Designing a minibinder against cytochrome c

The binder covers a largely helical surface of a Planctomycetota cytochrome c, where a patch of hydrophobic side chains is bordered by charged ones. Two helices of the 70-residue minibinder lie across this patch.

Target sequence: MSLLCLSLALCMGGVAHGQSKAYITKIMQGRLESTEKLMAGLAINDWSRIEQGTDALLKATQPVGWQGPLKRELDERDDALRNAIKTLSTFVDGKNGDGARLIFIQVVTLCMDCHNVEREFK

Starting binder: SSREEVRRELARLIAEAQDLLETDEGIDPEEVIEVLKKRLRLLIEGDGASREAGEAFARALNELAEKARQ

Structure prediction before any mutation:
């Protein structure tokens, strides 16, 4: 009884958030790897890496479609992140290194804001 | 606020890395990038605001600068 109830509670907990923890972890790992590639390019002024990192970030930040009690807050932050990355892409297309670095800083803080919201909810 | 502190830290990280690579010909850019990646990962994961993490990063950059000058 208690072992089965504990197993069901763990499964229902994951389903209650709308996506599996493994799926969310994979998305976040991809976002982190893309962010690291972009930062590497910015640090050494390597436009090929900057462009690759920006493209990877655009792909990695497709809407997640968050579910659960924080849906609105997480979707809003996910939208803000995507908008910042679109602005970044504009600066990268124009090879504006100063603009790209400023928006990159904003991108990282938006990632952290979303993580802080999830952490504080628990 | 912790958020404003992180913004300042990121600006410093990138500026210090760029300045280091511009002034020291002997520094391997890939080593600087690896130091930056470790720090970025800690900042994003929420554990990187500690004084110890900031001091470790500063030591790593100083070691690369000293290596390049020898």
């Amino acid at each position: 009884m208690s072992l089965l109830c504990l197993s069901l509670a763990l499964c229902m907990g994951g389903v209650a958030h709308g996506q599996s923890k493994a799926y969310i972890t994979k998305i976040m790992q991809g976002r982190l790897e893309s962010t690291e590639k972009l930062m590497a390019g910015l640090a050494i002024n390597d436009w090929s890496r900057i462009e690759q990192g920006t493209d990877a970030l655009l792909k990695a930040t497709q809407p997640v479609g968050w579910q659960g009690p924080l849906k609105r807050e997480l979707d809003e932050r996910d939208d803000a992140l995507r908008n910042a990355i679109k602005t970044l892409s504009t600066f990268v297309d124009g090879k504006n290194g100063d603009g790209a670095r400023l928006i990159f800083i904003q991108v990282v803080t938006l990632c952290m804001d979303c993580h802080n919201v999830e952490r504080e909810f628990k | 606020s912790s958020r404003e502190e992180v913004r300042r830290e990121l600006a410093r990280l990138i500026a210090e890395a760029q300045d280091l690579l511009e002034t020291d010909e002997g520094i391997d850019p890939e080593e600087v990038i690896e130091v930056l990646k470790k720090r970025l990962r800690l900042l994003i994961e929420g554990d990187g605001a500690s004084r110890e993490a900031g001091e470790a990063f500063a030591r790593a950059l100083n070691e690369l600068a000293e290596k390049a000058r020898q």

All structures and binding changes here are computed predictions, not laboratory measurements. Each variant is made from, and compared with, the best design so far, called the working design. Residues belong to the binder unless marked as the target's.

1. Q18V + I33V alters both helices. Q18 hydrogen-bonds to the backbone of target L42 and touches target A43, while I33 rests against target A40 and I44. Of the two designs, the starting one is the better predicted binder. The variant cannot be placed reliably; losing the hydrogen bond, shortening a hydrophobic contact, or both may be responsible.

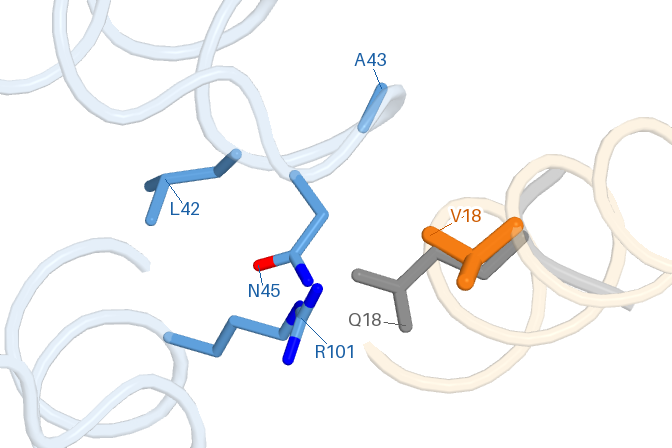
Q18V beside target L42, A43, N45 and R101, with the old side chain gray, the new one orange and target residues blue. Only one of the repeated predictions is pictured each time, with dashes for its possible hydrogen bonds; the text follows the consensus of the predictions, so the two can differ.

2. R7E + P29R changes R7, which lies against target I105 and T109, and P29, which grazes target I44. The change leaves predicted affinity about the same and is not kept. E7 retains both contacts and R29 meets target I44, suggesting that position 7 need not be positively charged.

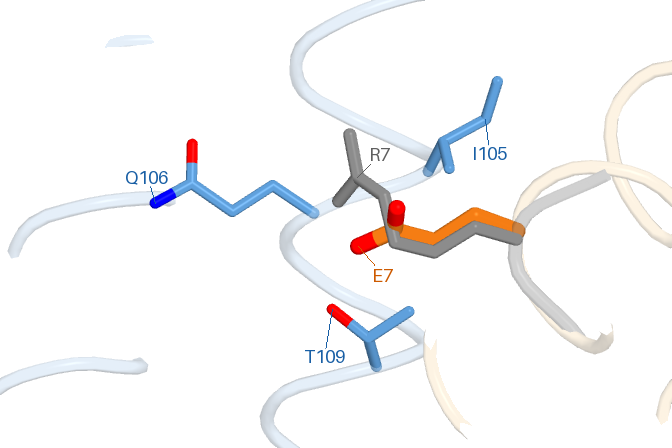
R7E with target I105, Q106 and T109.

3. T23E + E25P + E45F replaces two residues without stable target contacts, along with E45 in helix 2, whose backbone hydrogen-bonds to target R119. The combination is strongly favorable for predicted binding and becomes the working design. F45 lies against target L32 and H115, and L13 gains target M39, although I44 loses a backbone hydrogen bond to target H115. Burial of the aromatic ring is a plausible cause, but the other mutations may help by shaping the turn between helices.

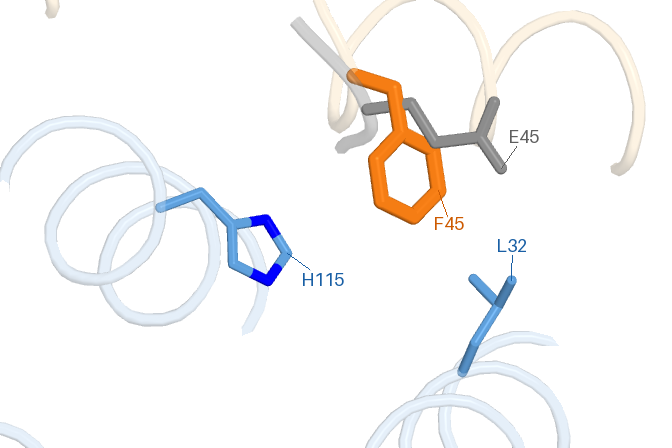
E45F with target L32 and H115.

4. L21V + L36I + L40Q changes three leucines. L21 skims target A43 and I44, L36 touches target M39, and L40 sits among target E36, M39 and V108. Following these mutations, the complex shows severely impaired predicted binding. No dependable arrangement emerges, perhaps because polar glutamine suits the largely hydrophobic site at position 40 poorly.

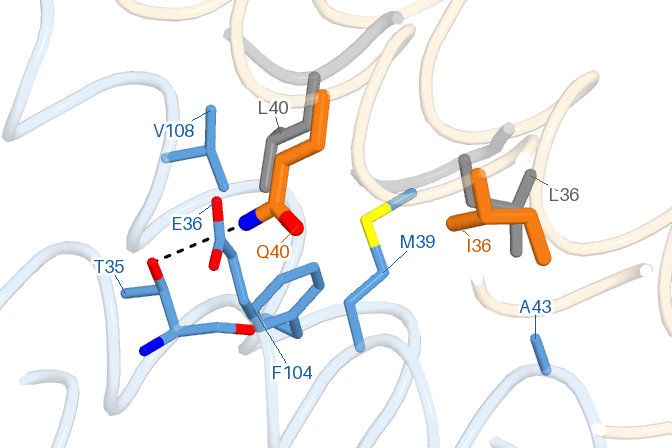
L40Q and L36I with target residues including E36, M39 and V108.

5. L40E + L43A replaces the same L40 and trims L43, which only brushes target M112. Of the two designs, the working design is by far the better predicted binder. The variant's placement is uncertain. Burying glutamate near target E36 would probably be costly, though L43A may also contribute.

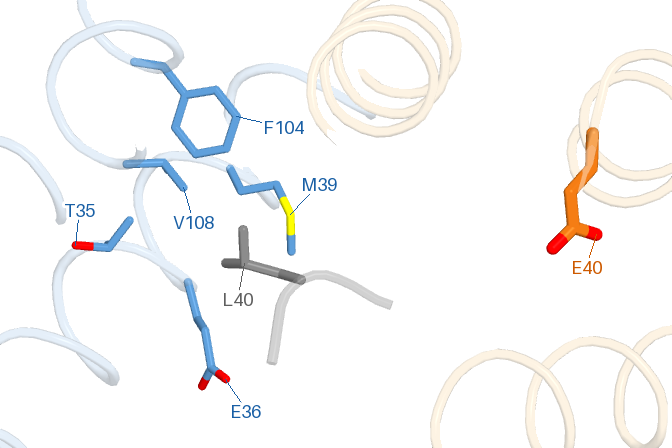
L40E, overlaid on the earlier design's pose, with target T35, E36, M39, F104 and V108.

6. Q18W + L36M replaces the glutamine bonded to target L42 and a leucine touching target M39. The change sharply decreases predicted affinity. W18 rests against target N45, and M36 reaches target M39 and A43. These contacts apparently fail to compensate for the lost backbone hydrogen bond.

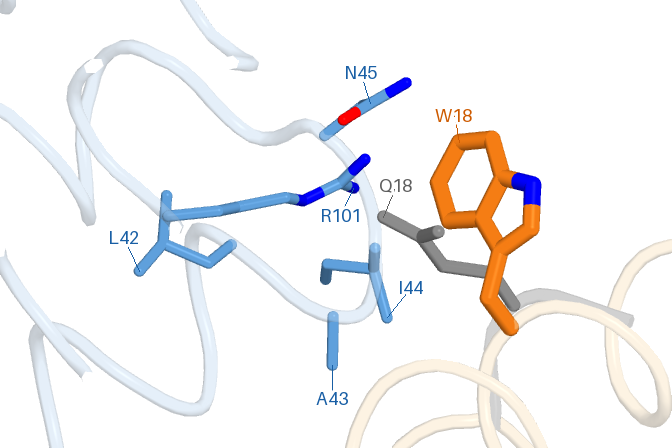
Q18W with target L42, A43, I44, N45 and R101.

7. R7F + E30D changes R7, beside target I105, and E30, which forms a salt bridge with target R49. The pair is strongly unfavorable for predicted binding. F7 still touches target I105, but D30 has no lasting partner. Aspartate keeps the charge but is one carbon shorter, and may not span the gap.

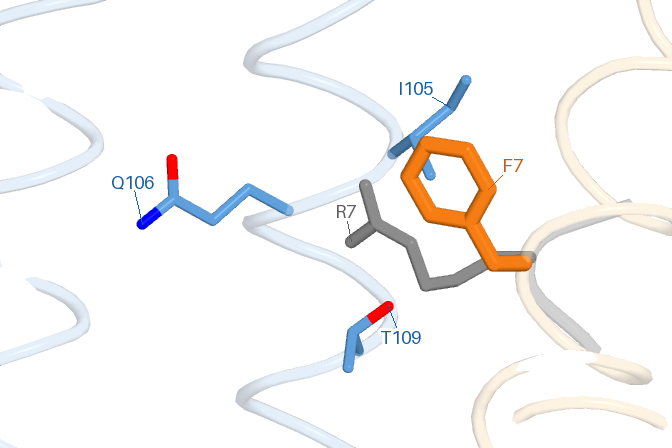
R7F with target I105, Q106 and T109.

8. L10K + L13E alters helix 1, where L10 contacts target I105 and V108 and L13 contacts target M39. Following the mutations, the modelled complex shows greatly impaired binding. Neither new residue holds a contact, and the binder shifts, losing the R3 salt bridge to target D113 and the I14 contact with target F104. Charged groups probably favor water over this hydrophobic surface.

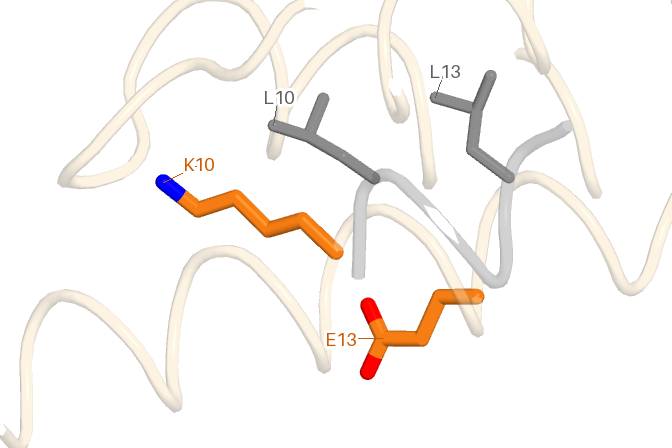
L10K and L13E, with the old binder overlaid on the new pose.

9. I14V + K37M + F45M changes I14, against target R101 and F104; K37, against target E36; and F45, against target L32 and H115. Of the two designs, the working design is predicted to bind much better. The variant has no reliable placement. A shorter side chain, a lost charge and a missing ring could each contribute.

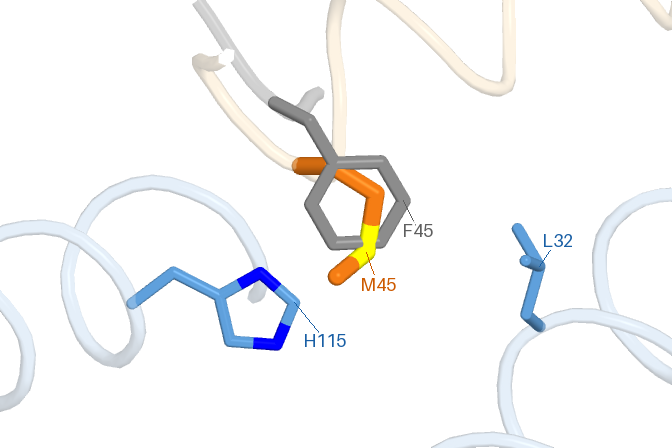
F45M with target L32 and H115.

10. E30D + L40I + F45D alters three helix 2 residues, which face target R49, M39 and L32, respectively, among other neighbors. The change greatly decreases predicted affinity. The new contacts cannot be assigned with confidence, but D30 may again fall short, and D45 puts a charge where a ring covered hydrophobic surface. The effect of isoleucine cannot be separated.

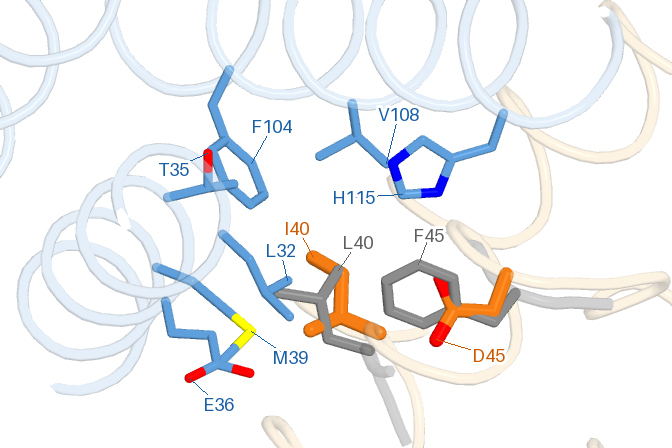
L40I and F45D with target residues including L32, M39, V108 and H115.

11. R3E + A11M + I14V changes R3, which touches target T109 and pairs with target D113; A11, at the edge of target I105; and I14, beside target R101 and F104. The set is highly unfavorable for predicted binding. No trustworthy complex results. Repulsion between E3 and target D113 is one possible cause, as is the shortening at position 14 shared with variant 9.

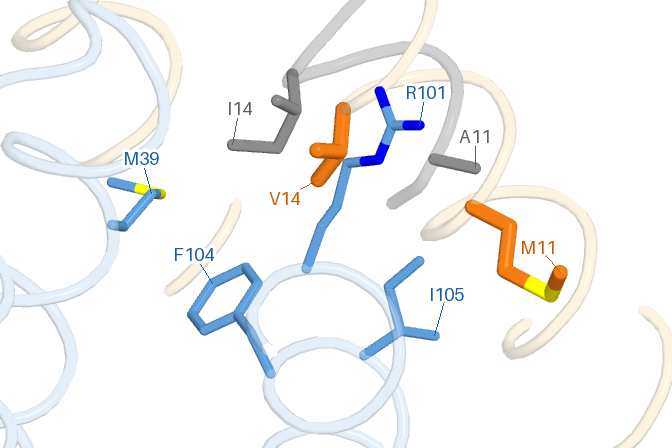
I14V and A11M with target M39, R101, F104 and I105.

12. L13E + E30Y + F45L replaces a leucine on target M39, the partner of target R49, and the ring on target L32 and H115. Following these mutations, predicted binding is impaired. E13 and Y30 make no consistent contacts, and L45 only grazes target L32 and R119. Contacts gained elsewhere, including L43 with target M112, seem insufficient to offset these losses.

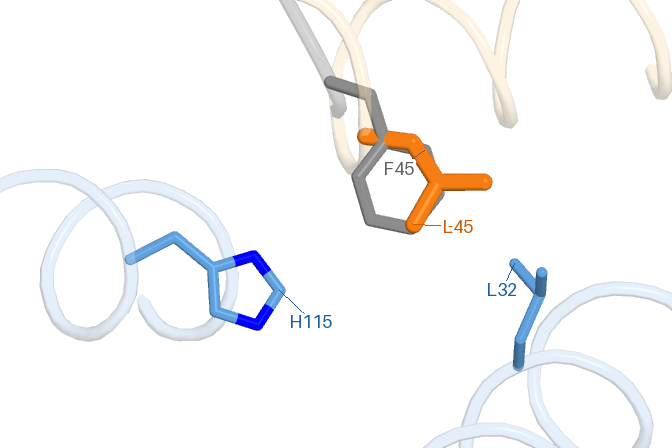
F45L with target L32 and H115.

13. I14L + L36A reshapes the side chain against target R101 and F104 and shortens one against target M39. Of the two designs, the variant is the better predicted binder, and it becomes the working design. L14 additionally reaches target L42 and A43, while A36 still touches target M39. The gain may reflect leucine's broader reach, a closer fit allowed by alanine, or both.

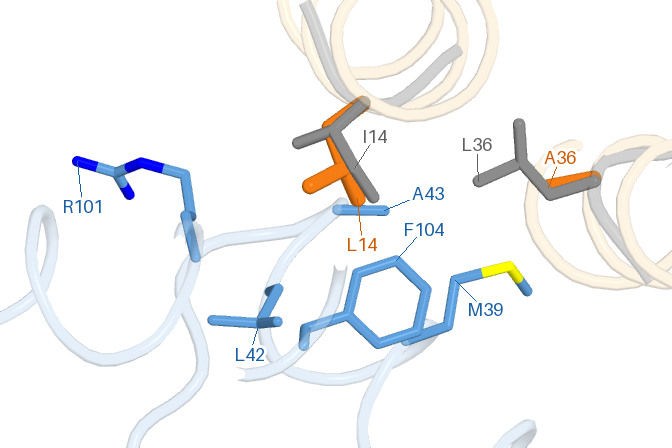
I14L and L36A with target M39, L42, A43, R101 and F104.

14. L10A + L14I trims L10, now against target F104, I105 and V108, and restores isoleucine beside target R101 and F104. The change increases predicted affinity and is carried forward. A10 keeps target I105 and V108, and I14 touches target M39, L42, R101 and F104. A11 gains target I105, and L40 gains target T35 and F104, suggesting that less bulk lets neighbors settle in. With position 14 restored, the net improvement over variant 3 belongs to L10A and L36A together.

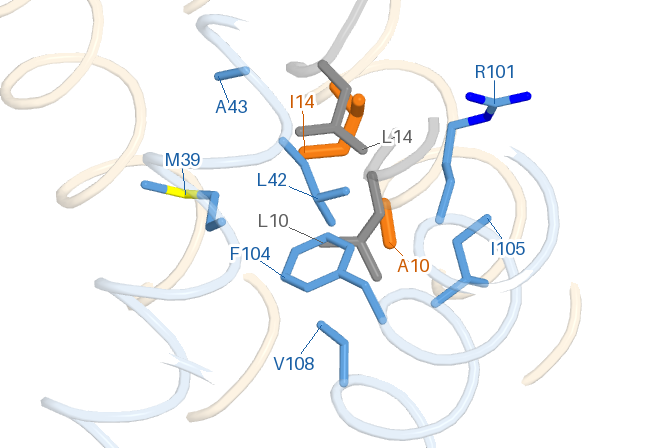
L14I and L10A with target residues including M39, L42, F104, I105 and V108.

15. A10V + P29D enlarges the alanine facing target I105 and V108 and replaces the proline now resting on target I44. The pair is unfavorable for predicted binding. V10 adds target F104 and D29 retains target I44, but I14 loses target L42 and binder I44 loses target C111. Branched valine may hold the binder slightly away, or aspartate may suit its hydrophobic neighbor poorly.

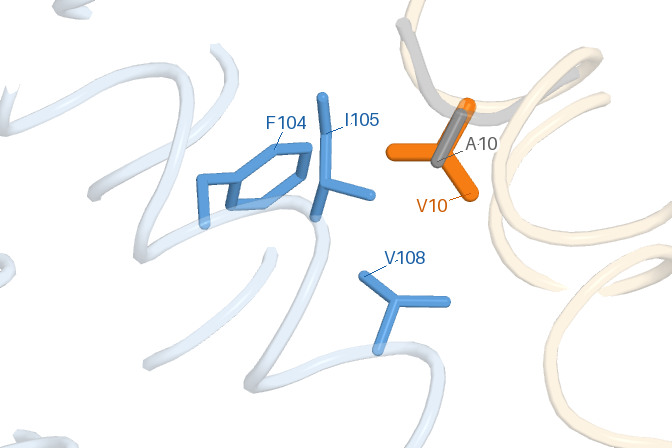
A10V with target F104, I105 and V108.

16. L13P + Q18D + L40K changes L13, on target M39; Q18, hydrogen-bonded to target L42 and N45; and L40, whose neighbors include target M39, F104 and V108. Following these mutations, the complex shows severely impaired predicted binding. Its geometry is uncertain. Proline may distort helix 1, aspartate cannot donate glutamine's hydrogen bond, and lysine would bring charge into a hydrophobic site.

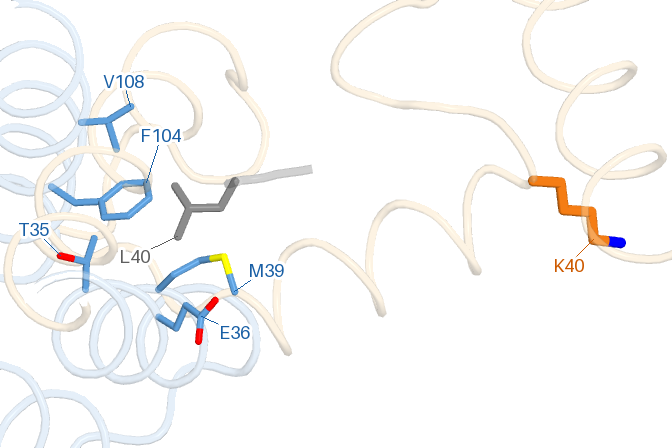
L40K, overlaid on the earlier design's pose, with target T35, E36, M39, F104 and V108.

17. R7S + I14L + P29V changes R7, on target I105; I14, among target M39, L42, R101 and F104; and P29, on target I44. The change decreases predicted affinity. S7 and V29 make only glancing contacts, L14 lacks target M39, and both L21 and I33 lose target I44. Looser packing is a likely reason, though leucine cannot be singled out, since it also appears in the improved variant 13.

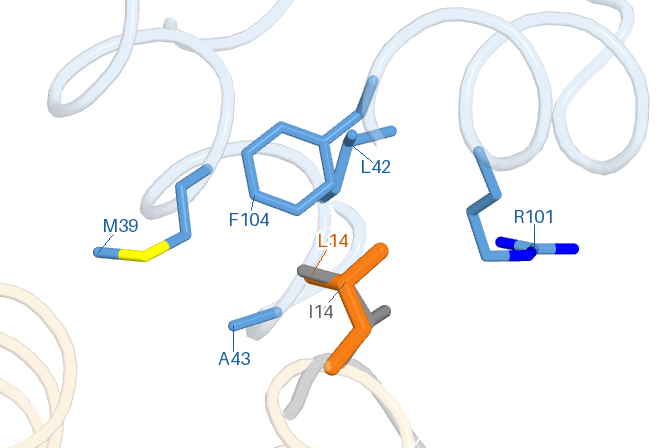
I14L with target M39, L42, A43, R101 and F104.

The best design overall is variant 14, which carries L10A + T23E + E25P + L36A + E45F relative to the start. Its interface is modelled with confidence, and it is predicted to bind far better than the starting design.

Final binder: SSREEVRREAARLIAEAQDLLEEDPGIDPEEVIEVAKKRLRLLIFGDGASREAGEAFARALNELAEKARQ

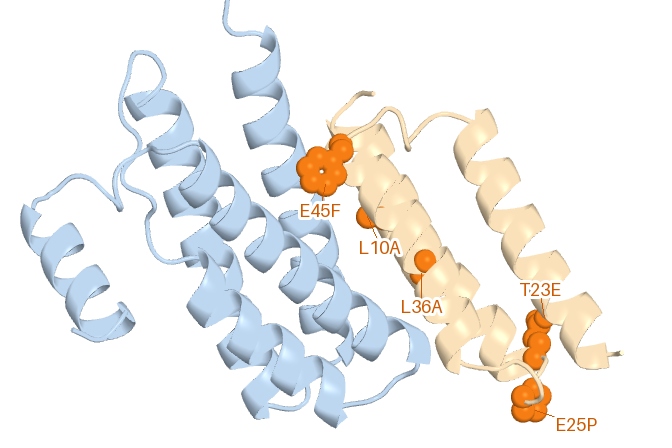
The final complex, with the target pale blue, the binder pale orange and side chains that differ from the start as orange spheres.

The predictions favor a closely fitted hydrophobic center over target M39, F104, I105 and V108. L40, L13 and isoleucine or leucine at position 14 supply the bulk, while alanines at positions 10 and 36 appear to leave room for a snug fit. At one end, the favored designs place an aromatic F45 against target L32 and H115. At the other, L21, P29 and I33 gather around target I44.

Around this center, the predictions favor polar side chains with enough reach: R3 for target D113, E30 for target R49, and Q18 for target N45 and the backbone of target L42. R41 also pairs with target E36, although no variant tests it. Changes to avoid include charges at positions 10, 13 and 40, glutamine at 40, valine at 14, and replacement of R3, Q18, E30 or F45. Because every variant combines mutations, these preferences for individual positions remain inferences.